# A nanobody against a MEKHLA domain, one variant at a time

The site on this bacterial MEKHLA domain-containing protein poses a mixed chemical problem. Helices and strands present hydrophobic side chains among charged ones, and beside them runs a glycine-rich loop that offers mostly backbone. A nanobody has to cover the nonpolar surface while finding partners for the polar groups it takes out of water.

Target sequence: MTPFDDDFAELLLSSHLRLVGEPLCPTEWQSGPDAARWLYEKAPFGLLAHDTSADPRFLYANSTAQGCFGYSWDEFVGLPSRLSARPDGQEDRDAFVRAVTVDHFATGYRGLRVGRNGRPFWIEDVTMWDLMDAGGGIHGQAAVFRSWRPADD

Starting nanobody: EVQLLESGGGLVQPGGSLRLSCAASGFTLSDYYTSWVRQAPGKGPEWVSGIRRKGGSTYYADSVKGRFTISRDNSKNTLYLQMNSLRAEDTAVYYCAKIERDPGKPGRRYRGQGTLVTVSS

The predicted pose of the binder on its target:
């Protein structure tokens, strides 16, 4: 899958609407031939997705997320998602994961992440949801984070 | 055992109304996200509407917004779809669906055999 795959962008956009109940993007980018490119190159938020395996691996990271973590597309895709997280806040993460498991989405998460340089940073205002197609098949999970900041240590 | 039984379909004229029911057994409807999905002949599935567990927030596809209403009666463990102002393009088999996901595993989906709605003059 390329970062501009139209079918995957459609899955991201439509699953967010089905499960979170609102559009992921502004109206002009919620559909159409340029939506995949806008999500990848232009979106002001970090956008990530991972597969449904027992040790989930990233399938997608937009340019904003790549900048935040310091990983290129080729470094992100296939990386176990657990390696980008710090153990701090485990109780909050467990509650968030349970909410996503039961509700197929959850909002309001804040998490401590680590990227290529090993320095921790916060992602904030996180929404996570299941990548559910129109027939109810689940292909992975996506997360959007709309703010981030360095951790002070 | 999880079971979902759809009913209430039939032949109706354009502009008419129908109310679909989905009787659930083996689980409590209000503990899960549940939805209506339809499939027209020769087409892929189309998500129509969903209702969230607990608080019961409702969501609709643009093609049905303002015409269809999803609801749930917890005392009867039954999901409903009130369909008003029906159009020919609403002709489809309608399924109610329940999705659950275990951590680290693919989601499981459940649906019944469906109920046929035909909108024709």
């Amino acid at each position: 899958m390329t970062p501009f795959d139209d079918d995957f962008a459609e899955l991201l956009l439509s699953s967010h609407l089905r499960l979170v109940g609102e559009p992921l993007c502004p109206t002009e980018w919620q559909s159409g031939p340029d939506a995949a490119r806008w999500l990848y190159e232009k979106a002001p938020f970090g956008l990530l997705a991972h597969d449904t395996s027992a040790d989930p691996r990233f399938l997608y990271a937009n340019s904003t997320a790549q900048g935040c973590f310091g990983y290129s597309w080729d470094e992100f895709v296939g990386l176990p998602s657990r390696l980008s997280a710090r153990p701090d806040g485990q109780e909050d993460r467990d509650a968030f994961v349970r909410a996503v498991t039961v509700d197929h989405f959850a909002t309001g998460y804040r998490g401590l992440r680590v990227g290529r340089n090993g320095r921790p940073f916060w992602i904030e205002d996180v929404t996570m949801w299941d990548l559910m197609d129109a027939g109810g098949g689940i292909h992975g999970q996506a997360a959007v984070f709309r703010s981030w900041r360095p951790a002070d240590d | 055992e999880v079971q979902l039984l759809e009913s209430g379909g039939g032949l109706v004229q354009p502009g008419g109304s129908l109310r679909l029911s989905c009787a659930a057994s083996g689980f409590t409807l209000s503990d899960y996200y549940t939805s209506w999905v339809r499939q027209a002949p020769g087409k892929g599935p189309e998500w129509v509407s969903g209702i969230r567990r607990k608080g019961g927030s409702t969501y609709y596809a643009d093609s049905v917004k303002g015409r269809f209403t999803i609801s749930r009666d917890n005392s009867k463990n039954t999901l409903y779809l009130q369909m008003n102002s029906l159009r020919a393009e609403d002709t489809a088999v309608y399924y109610c669906a329940k999705i659950e996901r275990d951590p680290g595993k693919p989601g499981r989906r459940y649906r019944g055999q469906g109920t046929l709605v035909t909108v024709s003059s």

All structures and binding outcomes here are computed predictions rather than measurements. Residues are numbered sequentially along each chain, not by an antibody scheme. Each step mutates the parent, meaning the best design so far, and is compared with it.

## Step 1: Y59→N

Y59→N, in CDR2, makes the nanobody more likely to bind, by the model. The tyrosine rests against target V20 and G21, whereas the asparagine hydrogen-bonds to the backbone of target L17. A short amide probably suits the exposed backbone at this helix end better than a ring does. N59 is carried forward.

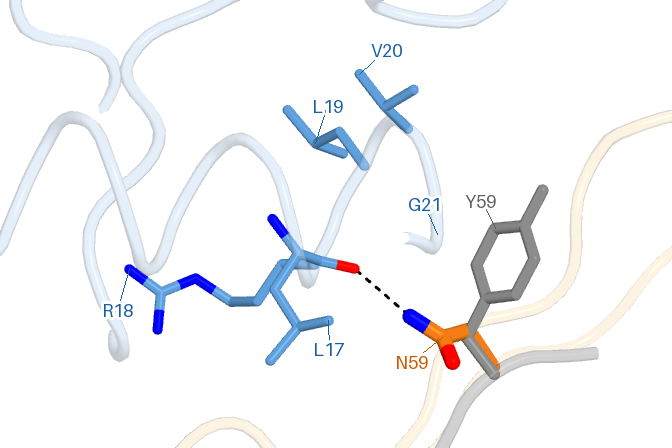
Y59→N, with the old side chain in gray, the new one in orange and target L17 through G21 in blue. Here and below, any dashes link polar atoms that lie close in one sampled model; the text goes by what most predictions agree on, which may be fewer bonds.

## Step 2: Y33→M and G107→L

With Y33→M in CDR1 and G107→L in CDR3, the model finds binding far less likely. In the parent, Y33 lies against target L19, H104 and M132, while G107 just grazes target I138. The variant has no reliable pose, so the cause could be the missing ring, the added bulk in CDR3, or both.

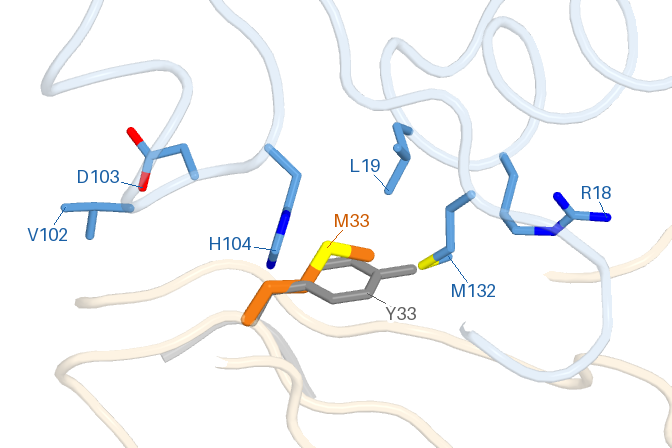
Y33→M among target L19, H104 and M132.

## Step 3: R52→I and R101→L

Pairing R52→I in CDR2 with R101→L in CDR3 leaves the design far less likely to bind, by the model. R52 hydrogen-bonds to the backbone of target L19 and V20 and leans on F105. R101 forms a salt bridge with target D130 and a hydrogen bond with Q141. Aliphatic side chains cannot supply those polar bonds, which may explain the loss, though the variant cannot be placed confidently and neither mutation is isolated.

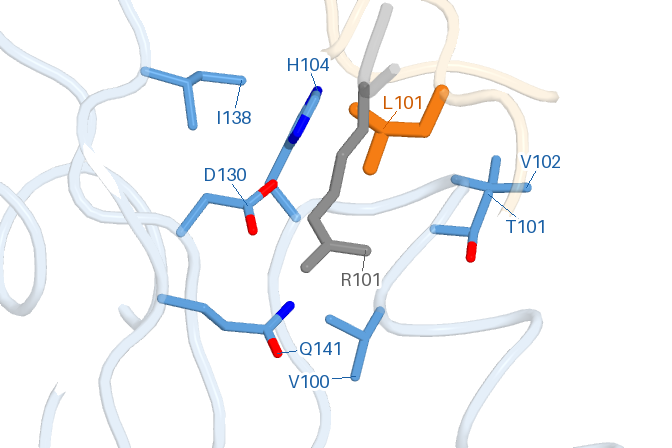
R101→L near target D130, I138 and Q141.

## Step 4: I99→P

The CDR3 mutation I99→P raises the predicted likelihood of binding. Isoleucine contacts target H104, M132, G136 and I138, and its backbone hydrogen-bonds to H104. Proline, in this pose, keeps only the packing against H104 and M132.

The gains lie elsewhere. Binder E100 forms backbone-to-backbone hydrogen bonds with target G136 and I138, and binder V37 meets target A134. Meanwhile binder P45 leaves target G135, and binder W47 and K105 lose backbone bonds to target A134 and T52, respectively. Proline restricts its own backbone, so it may help by shaping CDR3. P99 joins N59 in the parent.

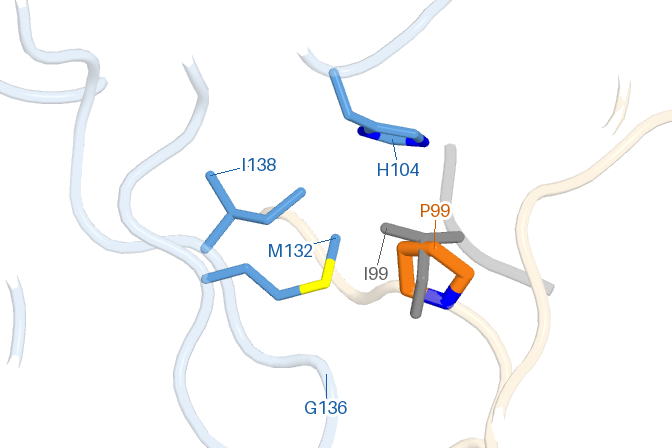
I99→P beside target H104, M132, G136 and I138.

## Step 5: A97→R

A97→R, at the base of CDR3, leaves the design about as likely to bind, by the model. Alanine only brushes target G135, and arginine lies more fully against it. The new charge gains no salt bridge, and the extra contact apparently adds little. The parent keeps A97.

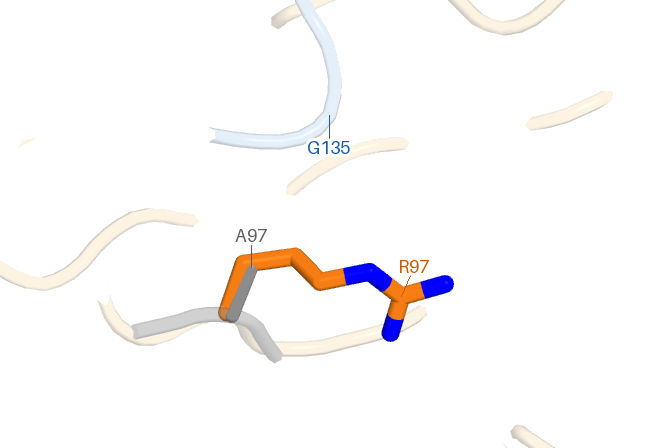
A97→R next to target G135.

## Step 6: A97→L

By the model, binding becomes less likely with A97→L. Leucine also settles against target G135, but binder P45 now touches that glycine too, and binder V37 loses target A134. The branched side chain may nudge the target loop in a way that the more flexible arginine avoids.

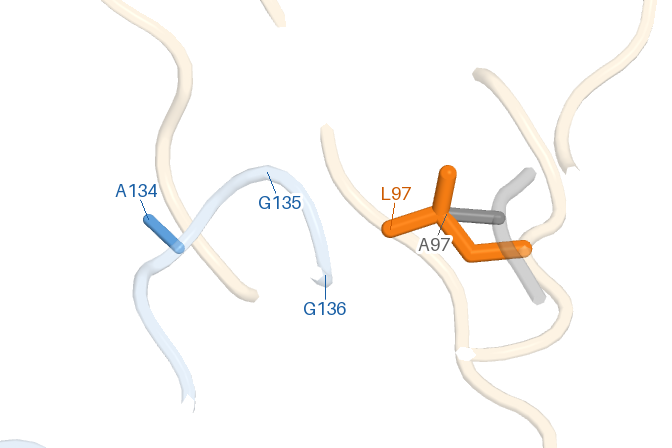
A97→L alongside target A134, G135 and G136.

## Step 7: P99→Q

The P99→Q variant is far less likely to bind, according to the model. Proline's compact ring sits against target H104 and M132, and with glutamine no dependable pose emerges. A flexible polar side chain plausibly sacrifices both that nonpolar contact and the restraint on CDR3.

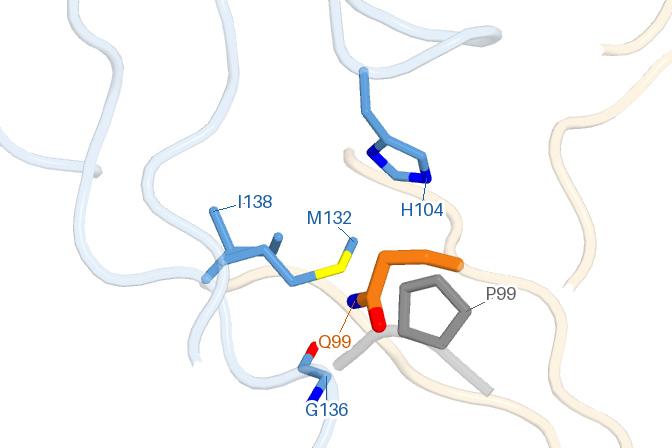
P99→Q with target H104, M132, G136 and I138.

## Step 8: Y33→N

Y33→N sharply lowers the modelled likelihood of binding. The variant has no trustworthy pose, but as a single mutation it shows that this CDR1 position matters in its own right. Asparagine is probably too small and polar to span target L19, H104 and M132 as the aromatic ring does.

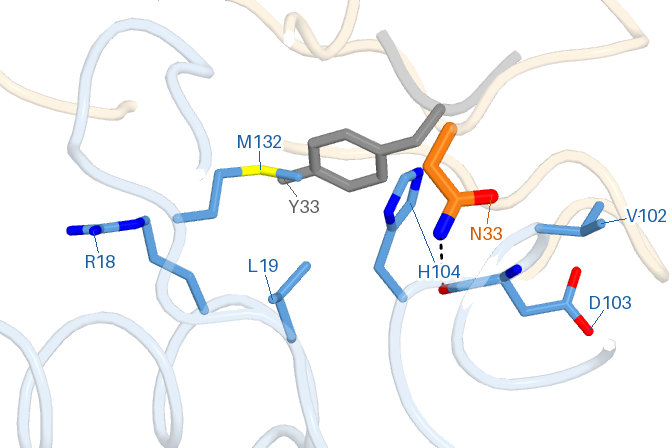
Y33→N amid target R18, L19, H104 and M132.

## Step 9: P99→W

After P99→W, the model rates the nanobody far less likely to bind. Tryptophan offers ample nonpolar surface for target H104 and M132, yet the complex is no longer predicted with confidence. Taken with glutamine, this suggests that size and backbone shape matter here as well as hydrophobicity.

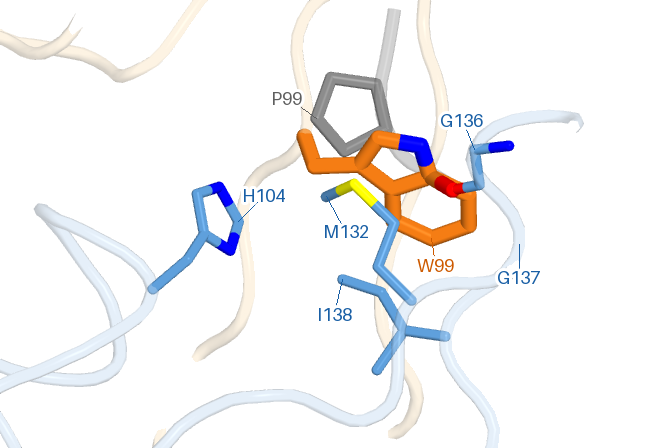
P99→W with target H104, M132 and G136 through I138.

## Step 10: Y33→D and R53→K

Combining Y33→D with R53→K in CDR2 makes binding far less likely, by the model. Binder R53 rests on target V102 and forms a salt bridge with D103, which lysine could in principle preserve. Aspartate replaces the Y33 ring with a negative charge near target L19 and M132. Step 8 makes that a likely culprit, but there is no reliable pose, and the lysine may contribute.

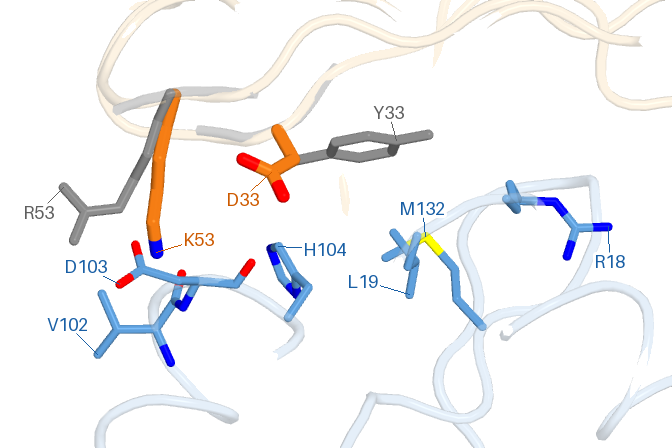
Y33→D and R53→K laid onto the parent's pose, near target L19, V102, D103, H104 and M132.

## Step 11: P103→T

The predicted chance of binding is essentially unchanged by P103→T in CDR3. Proline skims target G137, I138 and H139, and threonine touches target T52 and I138 just as lightly. With so little contact either way, the position looks peripheral. P103 stays.

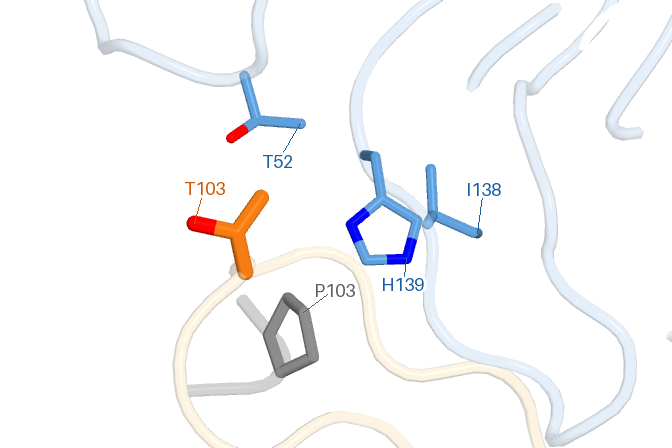
P103→T, with the parent laid onto the new pose, near target T52, I138 and H139.

## Step 12: Y33→R and P103→W

A design carrying Y33→R and P103→W is far less likely to bind, by the model. Arginine still reaches target L19 and H104 and hydrogen-bonds to the R18 backbone, but it misses M132. Tryptophan lies across target G137, I138 and H139 and bonds to the I138 backbone. These added contacts do not rescue the design. Loss of the tyrosine ring would fit the earlier results, although the tryptophan's own effect is unknown.

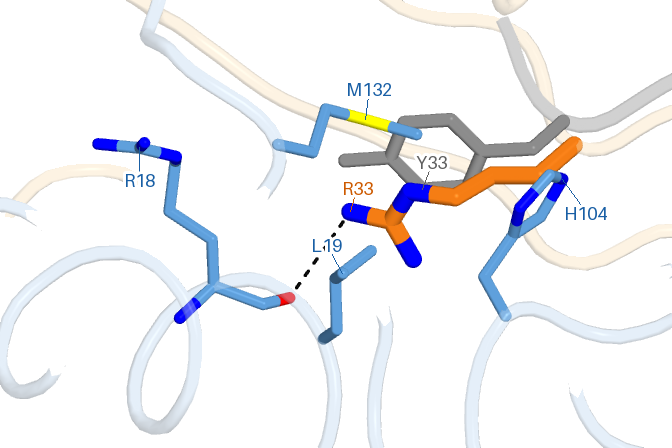
Y33→R with target R18, L19, H104 and M132.

## Step 13: K54→N and P99→Q

Together, K54→N in CDR2 and P99→Q in CDR3 make predicted binding far less likely. K54 has no persistent contact with the target, whereas P99 sits on target H104 and M132. The variant's pose is unresolved. Since P99→Q alone causes a large drop, the pair says little about N54.

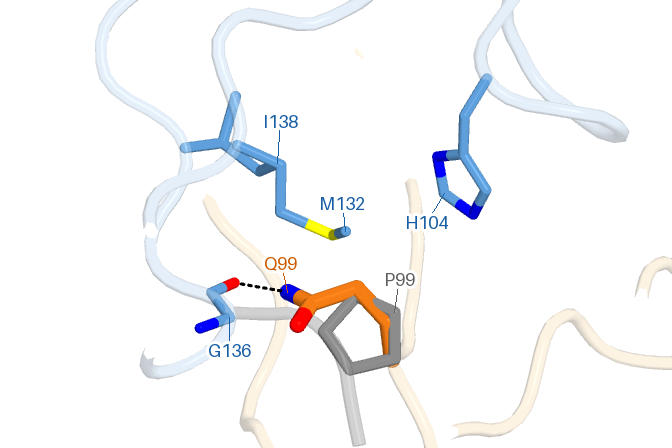
P99→Q beside target H104, M132, G136 and I138.

## Step 14: R53→S and K54→N

With R53→S and K54→N, both in CDR2, the nanobody is far more likely to bind, by the model. Arginine's salt bridge to target D103 gives way to hydrogen bonds from the serine's side chain and backbone to that same aspartate. Position 54 makes no lasting contact before or after.

CDR1 also engages more closely. Binder Y32 takes over the contact with target V102, while Y33 bonds backbone to backbone with V102 and lies against target D103. In exchange, binder V37 loses target A134, and binder E100 loses its backbone bonds to target G136 and I138. A small residue at 53 plausibly lets both loops draw in, though a contribution from N54 cannot be excluded. Both mutations enter the parent.

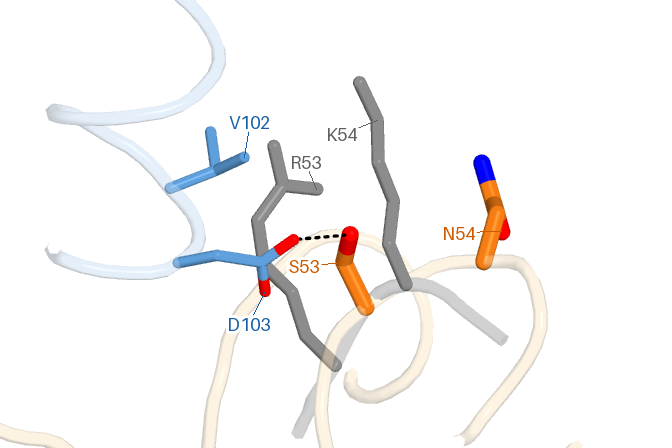
R53→S and K54→N by target V102 and D103.

## Step 15: S53→K

The model judges the binder's S53→K variant far less likely to bind. Lysine contacts target V102 and restores a salt bridge with D103, but the serine's hydrogen bonds disappear. Binder R52 also loses its bond to the target V20 backbone, while binder R101 picks up target I138. N54 is unchanged, so the loss traces to position 53. Close hydrogen bonding seems to suit this aspartate better than an opposite charge on a long side chain.

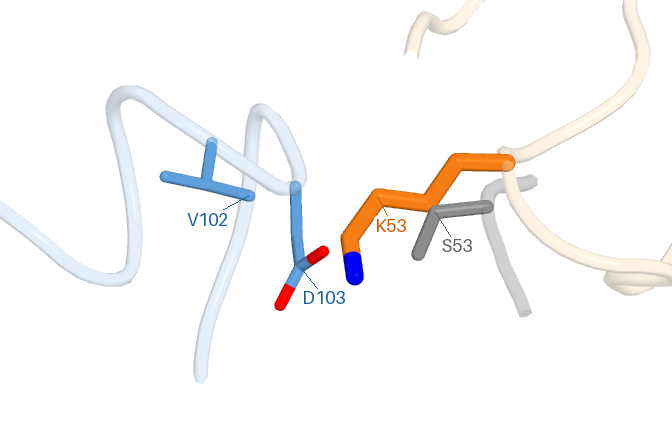
S53→K next to target V102 and D103.

## Step 16: Y33→V and R52→Y

Introducing Y33→V and R52→Y greatly reduces the computed likelihood of binding. By now Y33 contacts target L19, V102, D103, H104 and M132, and R52 bonds to the backbone of target L19 and V20 while lying against D103 and F105. Valine lacks the ring's reach, and tyrosine lacks arginine's array of hydrogen-bond donors. Either could be responsible, and no credible pose is available to distinguish them.

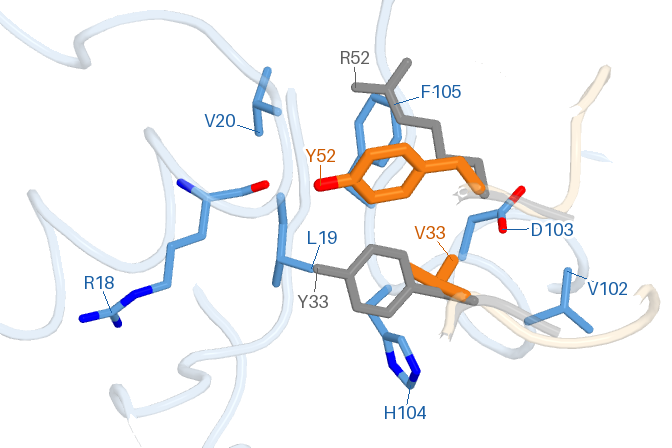
Y33→V and R52→Y laid onto the parent's pose, with target L19, V20, D103, H104 and F105.

## Step 17: P99→W and E100→R

The CDR3 pair P99→W and E100→R is less likely to bind, by the model. In this parent, P99 contacts target H104, M132, G136 and I138, with a backbone hydrogen bond to H104. Tryptophan touches H104, G137 and I138, but gives up M132, G136 and that bond. E100 only grazes target I138, and arginine finds no stable partner.

Binder P45 also loses target A134, and binder G107 loses its backbone bond to target I138. The bulky ring may disturb the fit along this loop. The drop is milder than in step 9, but the parent differs too, so R100 cannot be credited.

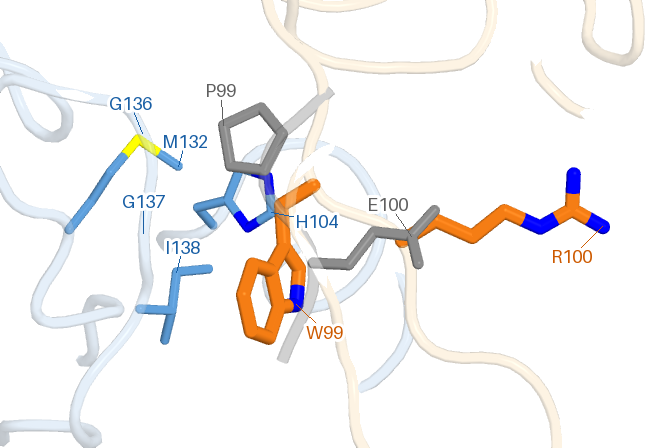
P99→W and E100→R near target H104, M132 and G136 through I138.

## The design with R53→S, K54→N, Y59→N and I99→P

The best design comes from step 14. By the model it is far more likely to bind than the starting nanobody, and its interface is predicted with confidence.

Final sequence: EVQLLESGGGLVQPGGSLRLSCAASGFTLSDYYTSWVRQAPGKGPEWVSGIRSNGGSTNYADSVKGRFTISRDNSKNTLYLQMNSLRAEDTAVYYCAKPERDPGKPGRRYRGQGTLVTVSS

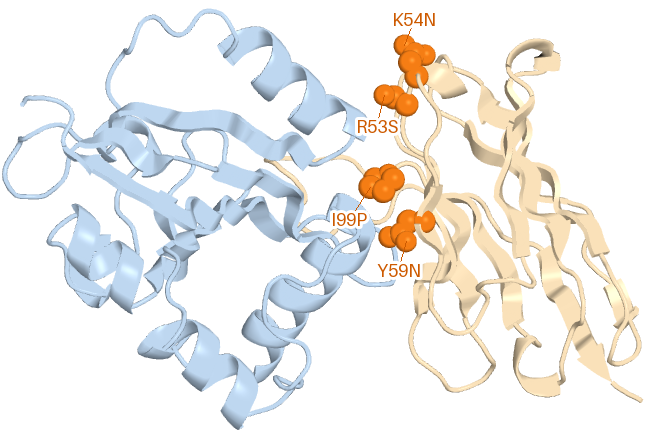
The whole final complex, with the target in pale blue, the binder in pale orange and the side chains that differ from the start as orange spheres.

## What this target wants from a binder

The predictions favor a core of tyrosine at binder position 33 and proline at 99, both against target H104 and M132, with the tyrosine also covering L19. Around it they favor short hydrogen-bonding side chains: serine at 53 for target D103, and asparagine at 59 for the backbone of target L17 and R18. Arginine at 52 serves the backbone of target L19 and V20 and looks worth keeping, although it is only ever mutated alongside another residue.

The target's glycine-rich loop lies against binder framework residues V37, P45 and W47, while in CDR3, G107 bonds to the backbone of target I138 and R109 pairs with target D133. Arginine at binder 97 and threonine at 103 are tolerated without predicted gain.

The model disfavors replacing Y33, putting glutamine or tryptophan at 99, and placing leucine at 97. It also prefers serine to a long basic side chain at 53, even one that makes a salt bridge.